# Refining a minibinder against an SseB N-terminal domain-containing protein

The target was an SseB protein N-terminal domain-containing protein from *Janthinobacterium*; the stretch used may be one domain of it. The binder was a minibinder of 82 residues. Every structure and binding outcome described here was computed by a structure prediction model, not measured in a laboratory.

Target sequence: MTATPVLTPLKSAFQQSRAENNIELILPELLAAQLHVVIGGQSEQIDLFLVPSPNPERRCVTVAEDPAFLAGIAFPNIPVTGAQLLASIPAEIEVVILHGDGANYLTREQLAWFRRMLAPAA

Starting binder sequence: SIEKFRRIASYLQFLLNLPEGAFYAENGGYFSKRDALRAGREWIREVIEELKEYIRENDDEESREVLEELKEILKEYEEYLQ

The two are predicted to dock like this:
Amino acid sequence: MTATPVLTPLKSAFQQSRAENNIELILPELLAAQLHVVIGGQSEQIDLFLVPSPNPERRCVTVAEDPAFLAGIAFPNIPVTGAQLLASIPAEIEVVILHGDGANYLTREQLAWFRRMLAPAA
Amino acid sequence: SIEKFRRIASYLQFLLNLPEGAFYAENGGYFSKRDALRAGREWIREVIEELKEYIRENDDEESREVLEELKEILKEYEEYLQ
Repeated sequence: MTATPVLTPLKSAFQQSRAENNIELILPELLAAQLHVVIGGQSEQIDLFLVPSPNPERRCVTVAEDPAFLAGIAFPNIPVTGAQLLASIPAEIEVVILHGDGANYLTREQLAWFRRMLAPAA
Repeated sequence: SIEKFRRIASYLQFLLNLPEGAFYAENGGYFSKRDALRAGREWIREVIEELKEYIRENDDEESREVLEELKEILKEYEEYLQ
């Protein structure tokens, strides 16, 4: 027996955020993380694969730090950083992060807050 | 085309295999396997109706097989959510 649980900085940040009731802990690790994003197809224009969020009036993208966690999804994925993800997906789109043994979810409101934290103050 | 419906069915089956341990930020953004399947159930119902309309114009054995697959997936969702 040689396997140990894989606890990435991002996954740990979600756990700590819940334990300390402090979502700010997620942002630095989210920005630095490499996330594989499920897309609808590969062309010069990247089409996001959008599926219903828990709020069925909303849509989300599915991502994972390890593309092995996406292996059951019959769509390609591409790597981006969390910073690139925040900069590139439309403001109304939510994010689901798969970890293999579970998932974390970032609502539209949480993503908007993260984007405000990153905006220049002037 | 029928390939769109096949890919949707594949994704819906993937959701059934999600582990139970999905978690969220505590400030109200909750996402569990149950939440994913609840949203998916509504989507399956819409997709089934759309495929029935497709079959009215393109009735073949392949399309009917995909429809039966989607109905079976819906049954599995309903069993999970009950």

The target site was largely nonpolar. Two loops supplied much of it: one ran from F49 through V51, P52 and P54, the other from G72 through I73, A74 and F75. Beside them lay strand residues V96, L98, A103 and Y105, with the more polar S17, R18, D101 and Q110 at the edges.

## The first helix and the first strand

The first variant carried R to D at position 7, in the binder's first helix. Compared with the starting design, its predicted binding was judged worse. Neither design had a confident modelled pose, so no contacts explain the drop. The replacement did reverse the side chain's charge, which may have mattered. The starting design remained the current lead.

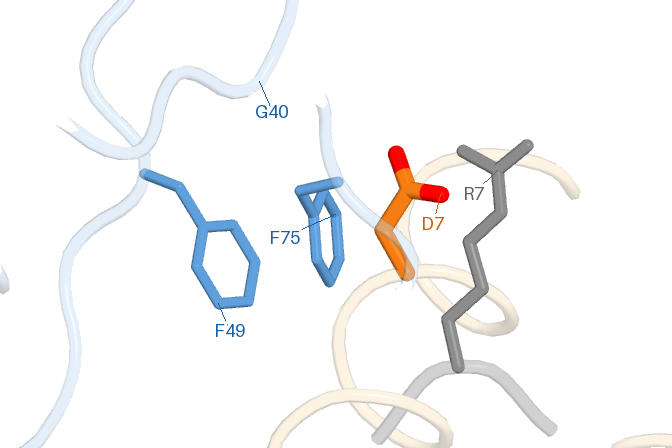
Close-up of R7D, with the old side chain in gray, the new one in orange and target residues G40, F49 and F75 in blue. Dashes in these pictures mark polar contacts in a single prediction; some don't hold up in repeat predictions, and the text doesn't count them.

Next came F to Y at position 14, further along the same helix. Swapped into the current lead, it was not predicted to alter binding noticeably. The change added a hydroxyl while keeping the aromatic ring, but the pose was again uncertain on both sides, so the contacts could not say why it was tolerated. F14 stayed.

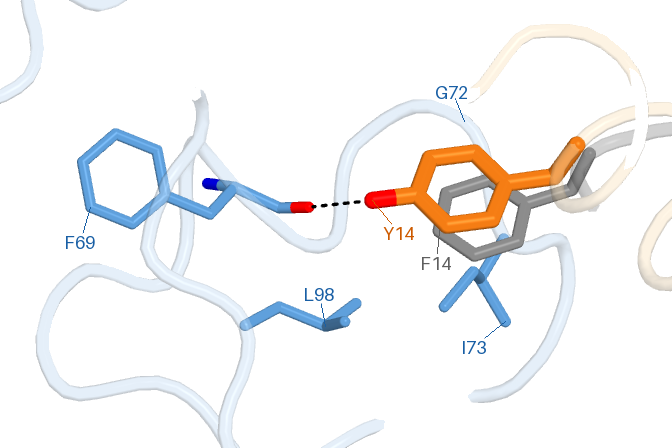
Close-up of F14Y, with target residues F69, G72, I73 and L98.

A double variant followed: K to Y at position 4, in the first helix, and A to Y at position 25, in the first strand. With both replacements, the binder was predicted to bind the target more tightly. Neither original residue had a confident contact; now binder Y4 lay against target F75, and Y25 lightly met Y105 and Q110. The larger aromatic surfaces probably helped, though the pair cannot be divided into separate credits. Both tyrosines were carried forward.

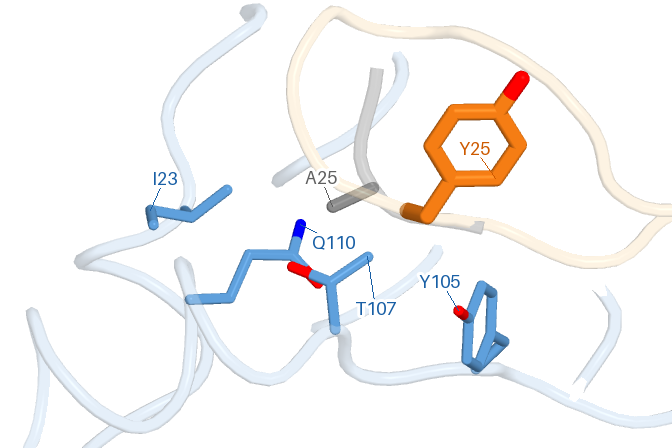
Close-up of A25Y, with target residues I23, Y105, T107 and Q110.

The variant with Y to I at position 24, in the first strand, was then predicted to lose affinity for the target. Y24 had made light contact with target R18, A103, N104 and Y105; with isoleucine, no confident pose remained. Isoleucine is smaller and lacks the ring and hydroxyl, so it may have offered too little to that surface. Y24 was kept.

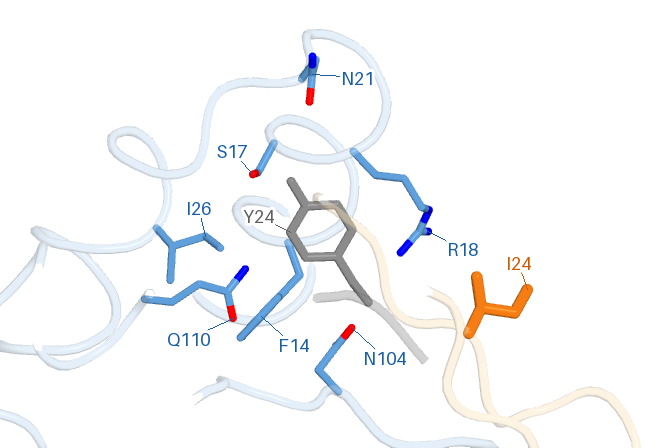
Close-up of Y24I, laid onto the earlier design's pose, with target residues F14, S17, R18, N21, I26, N104 and Q110.

Another pair combined Y to L at position 4 with F to L at position 23, in the first strand. Against the current lead, its predicted binding was judged equivalent. L4 still rested on target F75, while residue 23 went from slight contact with G102, A103 and N104 to slight contact with A103 alone. Both replacements remained nonpolar, which may be why the pair was tolerated. The lead did not change.

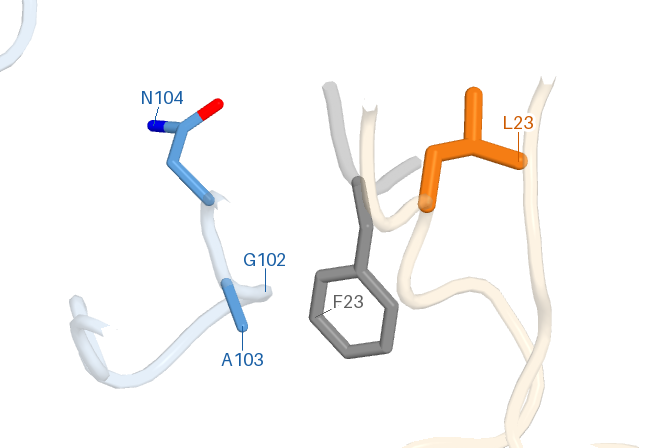
Close-up of F23L, with target residues G102, A103 and N104.

Position 23 was changed again, this time from F to K. In the current lead, this replacement was predicted to impair binding. The phenylalanine's light contacts with target G102, A103 and N104 gave way to a model with no confident pose. A positive charge probably suited this position less well than a nonpolar side chain. F23 stayed.

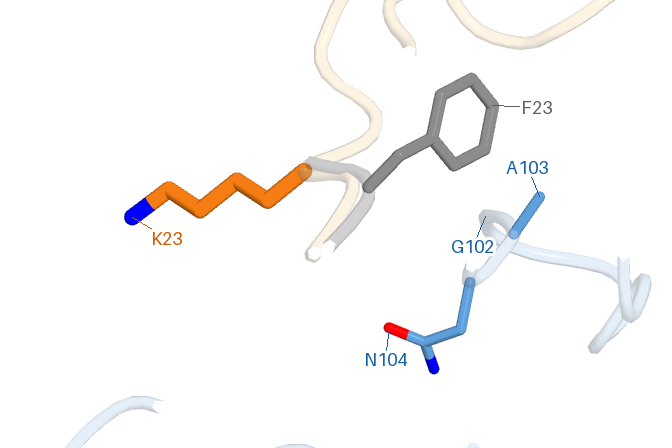
Close-up of F23K, laid onto the earlier design's pose, with target residues G102, A103 and N104.

## The second helix and its neighbors

In the second helix, G was replaced by H at position 40. Following this change, the binder was predicted to bind the target far more tightly. G40 had no steady contact, whereas H40 sat against target P52. Elsewhere, binder Y4 gained contact with Q42, and A39 with P54. Glycine has no side chain to offer, so the added bulk is a likely reason. H40 joined the lead.

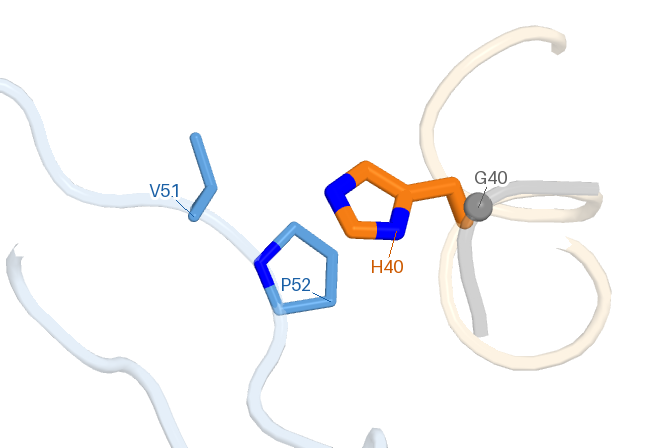
Close-up of G40H, with target residues V51 and P52.

Back in the first strand, E was replaced by N at position 26. This variant was predicted to keep roughly the affinity of the current lead. E26 had touched target Y105 and Q110 lightly; N26 touched Y105 and T107 just as lightly. One polar side chain had replaced another at a marginal contact, which may explain the small effect. E26 was retained.

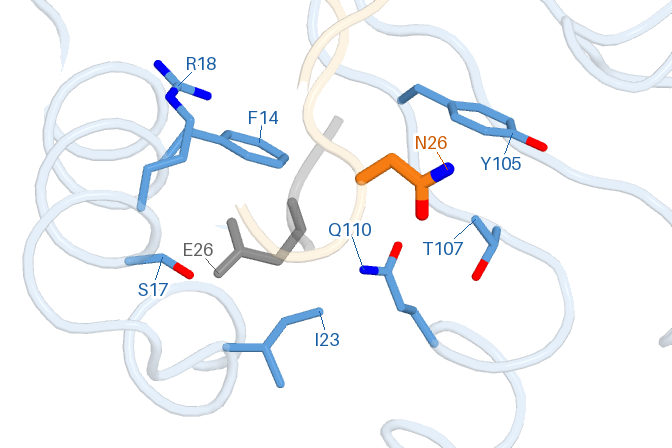
Close-up of E26N, with target residues F14, S17, R18, I23, Y105, T107 and Q110.

The next variant had F to L at position 14, in the first helix. Set against the current lead, its predicted binding was judged far worse. F14 had nestled against target G72, I73 and L98, and the leucine kept the first two but lost L98. Leucine is nonpolar too, but smaller and without a ring, so size or aromaticity appears to count here. F14 remained.

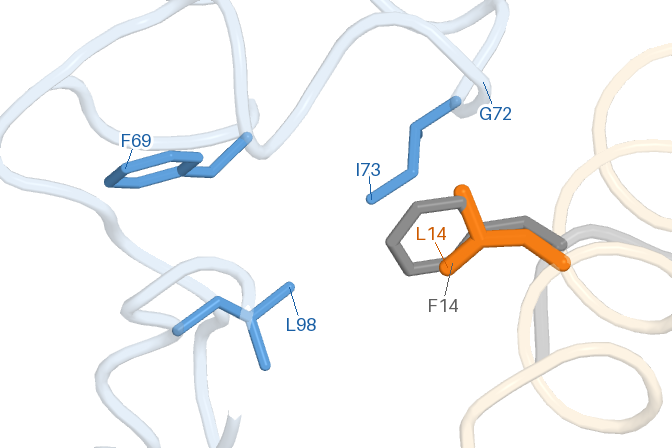
Close-up of F14L, with target residues F69, G72, I73 and L98.

## The loop and the second strand

In the loop before the first strand, A was replaced by F at position 22. Swapped into the current lead, it was predicted to boost binding. A22 had only grazed target D101, G102 and A103; F22 packed firmly against all three and added L98. Binder N27 also gained a hydrogen bond to target S17. The larger nonpolar surface is the likeliest reason. F22 was carried forward.

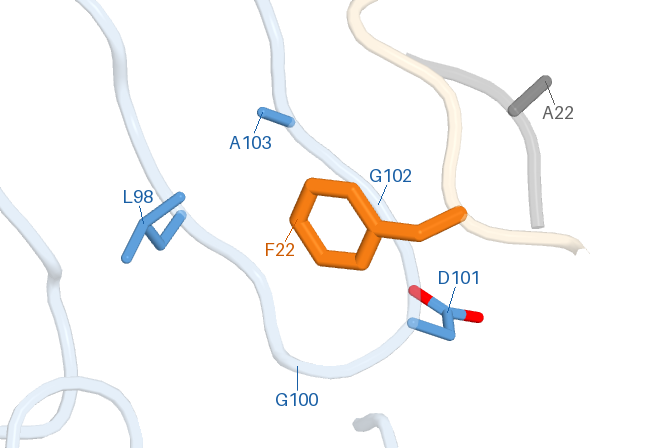
Close-up of A22F, with target residues L98, G100, D101, G102 and A103.

In the second strand, F was replaced by R at position 31. With this change, the binder was predicted to bind less tightly. F31 had covered target P54 and Y105, while R31 held no steady contact. Binder Y30 shifted to meet S53 and P54 and to hydrogen-bond with the backbone of P52. Against that, S10 lost its hydrogen bond to the backbone of A74, F23 its backbone pairing with A103, and Y24 its contact with V96. A charged side chain probably suited this nonpolar patch poorly. F31 stayed.

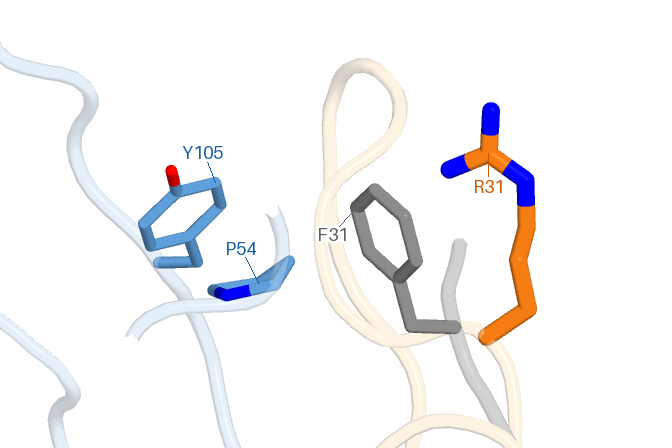
Close-up of F31R, with target residues P54 and Y105.

## Both helices and the loop

The second helix was revisited with A to I at position 39. This variant was predicted to hold about the same affinity as the current lead. Contact with target P54 and P56 persisted and P52 was added, while binder S10 met A74. However, N27 lost its hydrogen bond to S17, and F31 its contact with Y105. The gains and losses may have offset one another. A39 was kept.

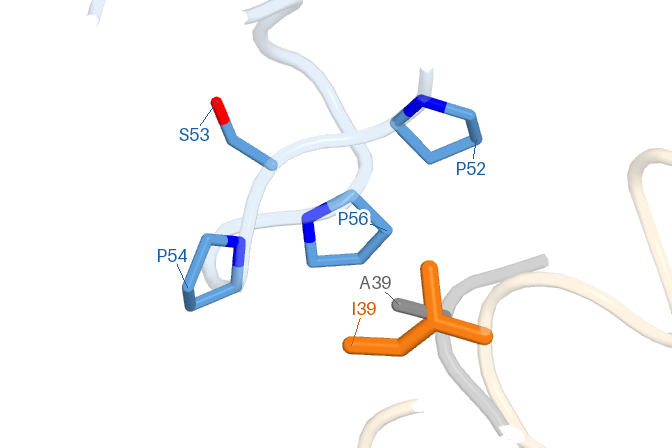
Close-up of A39I, with target residues P52, S53, P54 and P56.

A pair then changed both helices: I to L at position 8 and W to F at position 43. Its predicted binding was judged equivalent to that of the current lead. L8 kept the isoleucine's contacts with target F49 and F75. F43 kept only P52, where W43 had also reached F49 and V51. Both positions stayed nonpolar, which may have limited the damage. The lead was unchanged.

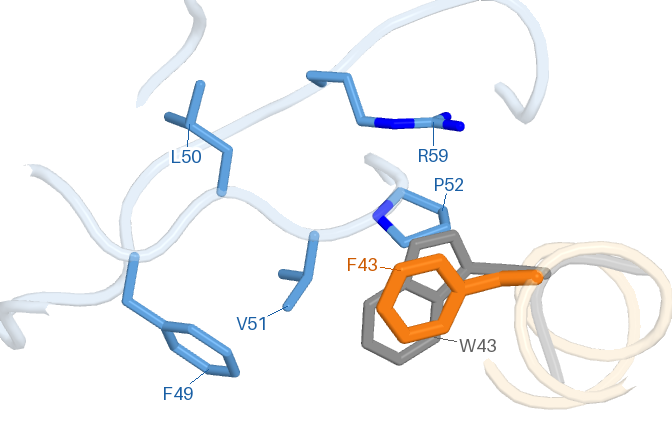
Close-up of W43F, with target residues F49, L50, V51, P52 and R59.

At loop position 22, F was replaced by L. In the current lead, this was predicted to impair binding. F22's contacts with target L98, D101, G102 and A103 shrank to a slight touch on G102. Binder Y24 also left V96, and Y25 left R18. Leucine's smaller, non-aromatic side chain probably covered too little. F22 stayed.

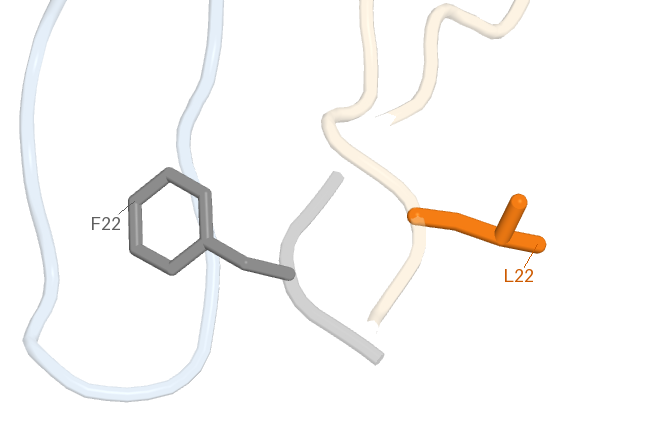
Close-up of F22L, with the old binder laid onto the new pose and no target residue close enough to be drawn.

In the first helix, Y was replaced by P at position 11. The resulting binder was predicted to bind the target far less tightly. Y11 had packed against target F49, V51 and I73; with proline, no confident pose survived. Proline tends to disrupt helices, a probable cause, though the tyrosine's contacts vanished as well. Y11 was retained.

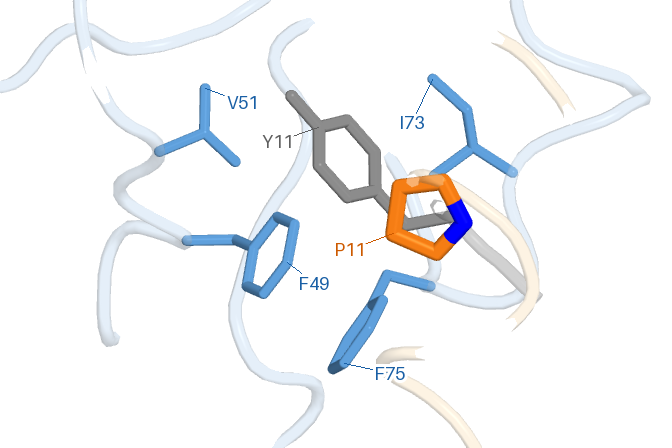
Close-up of Y11P, with target residues F49, V51, I73 and F75.

At position 40, in the second helix, H was replaced by V. The variant was predicted to keep about the affinity of the current lead. V40 still lay against target P52, although binder I8 lost F49. Nonpolar contact with the proline may therefore matter more than histidine's ring. H40 remained in the lead.

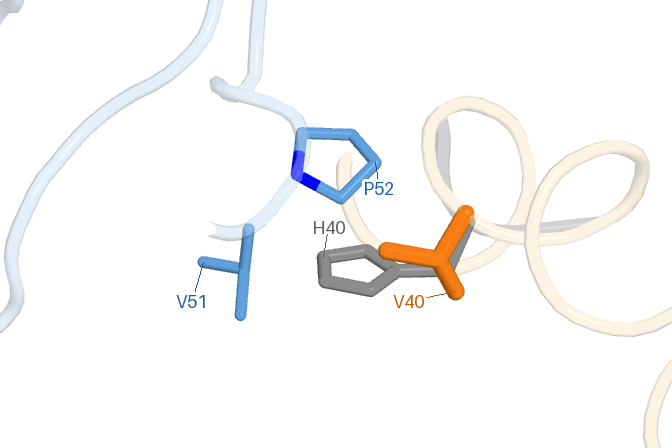
Close-up of H40V, with target residues V51 and P52.

## The first strand, the loop and the first helix

Two replacements in the first strand came together: F to M at position 23 and E to G at position 26. Beside the current lead, the pair's predicted binding was judged equivalent. M23 preserved the backbone pairing with target A103, a bond that does not depend on the side chain. G26 only brushed R18 and Y105, where E26 had packed on Y105. Binder F31 gained N55, but F22 lost L98, and A39 lost P54 and P56. The retained pairing may have helped offset these losses. Neither replacement was adopted.

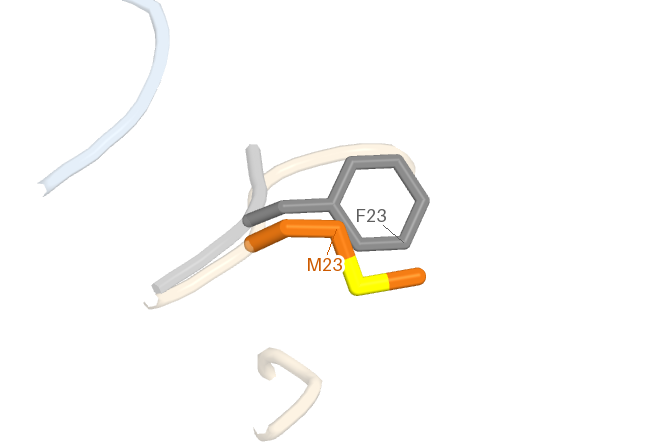
Close-up of F23M, with no target residue close enough to be drawn.

In the first helix, R was replaced by W at position 7. Placed in the current lead, it was not predicted to alter binding noticeably. R7 had leaned on target A74 and F75; W7 kept both and added Q42 and P76, while binder N27 lost its hydrogen bond to S17. The extra aromatic surface may have been offset by that loss. R7 stayed.

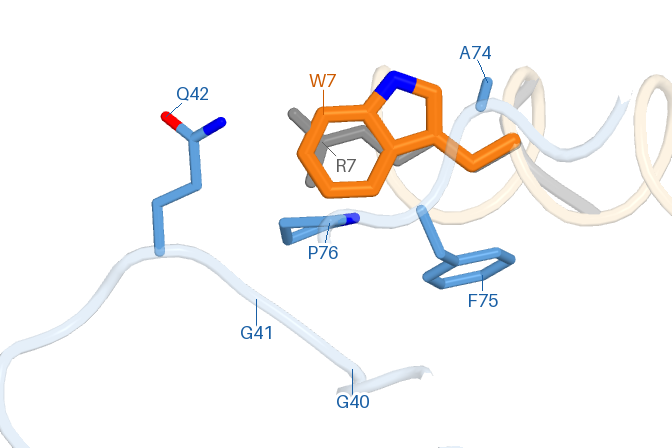
Close-up of R7W, with target residues G40, G41, Q42, A74, F75 and P76.

Another double variant joined F to H at position 22 with E to Q at position 26. With both changes, the binder was predicted to bind less tightly. H22 kept only a backbone pairing with target A103, losing the packing on L98, D101, G102 and A103. Q26 gained F14, I26 and Q110 and a hydrogen bond to S17, but gave up Y105. Binder S10 also lost its hydrogen bond to the backbone of A74, and Y25 its contact with R18. The more polar, smaller side chain at 22 may have contributed, but the pair does not isolate it. The lead stood.

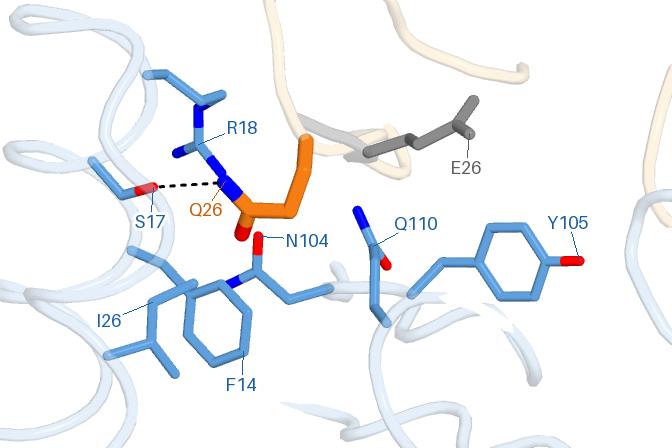
Close-up of E26Q, with target residues F14, S17, R18, I26, N104, Y105 and Q110.

## What this target wants from a binder

The overall best design carried K4Y, A22F, A25Y and G40H, and was predicted to bind far better than the starting design, with a confident modelled interface.

Final binder sequence: SIEYFRRIASYLQFLLNLPEGFFYYENGGYFSKRDALRAHREWIREVIEELKEYIRENDDEESREVLEELKEILKEYEEYLQ

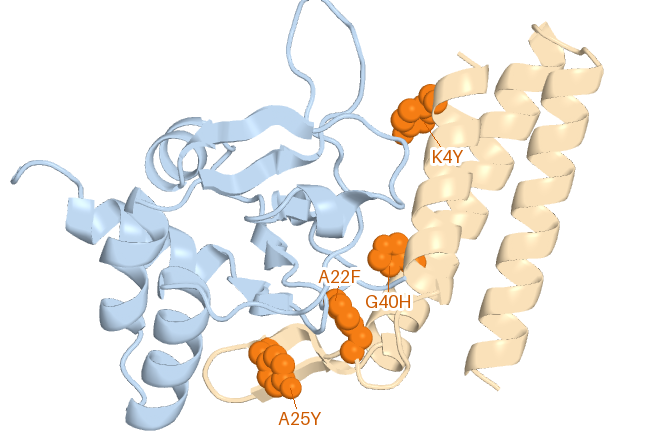
The whole final complex, with the target in pale blue, the binder in pale orange and the side chains that differ from the start shown as orange spheres.

The predictions favor a broad nonpolar face on the binder. In the first helix, they favor an aromatic residue at 14, against target G72, I73 and L98, and Y11 against F49, V51 and I73, with proline avoided there. Position 8 appears to accept isoleucine or leucine. Position 4 appears to accept tyrosine or leucine against F75, though neither was tested alone. Position 7 tolerated arginine or tryptophan, but not aspartate.

Phenylalanine at 22 is favored over alanine or leucine for covering L98 and the D101 to A103 stretch. Nonpolar residues seem suitable at 23, where lysine was unfavorable. Y24 is favored over isoleucine. Y25 belongs to a favorable pair, so its own share is unknown. Position 26 looks permissive, although glutamine was seen only in a weaker pair.

Around the target's proline-rich loop, the predictions favor F31 over arginine, and histidine or valine over glycine at 40. Alanine and isoleucine seem interchangeable at 39, as may tryptophan and phenylalanine at 43. The broad lesson is to fill the nonpolar surface, avoid placing charge at 23 or 31, and not assume that more contacts mean stronger predicted binding.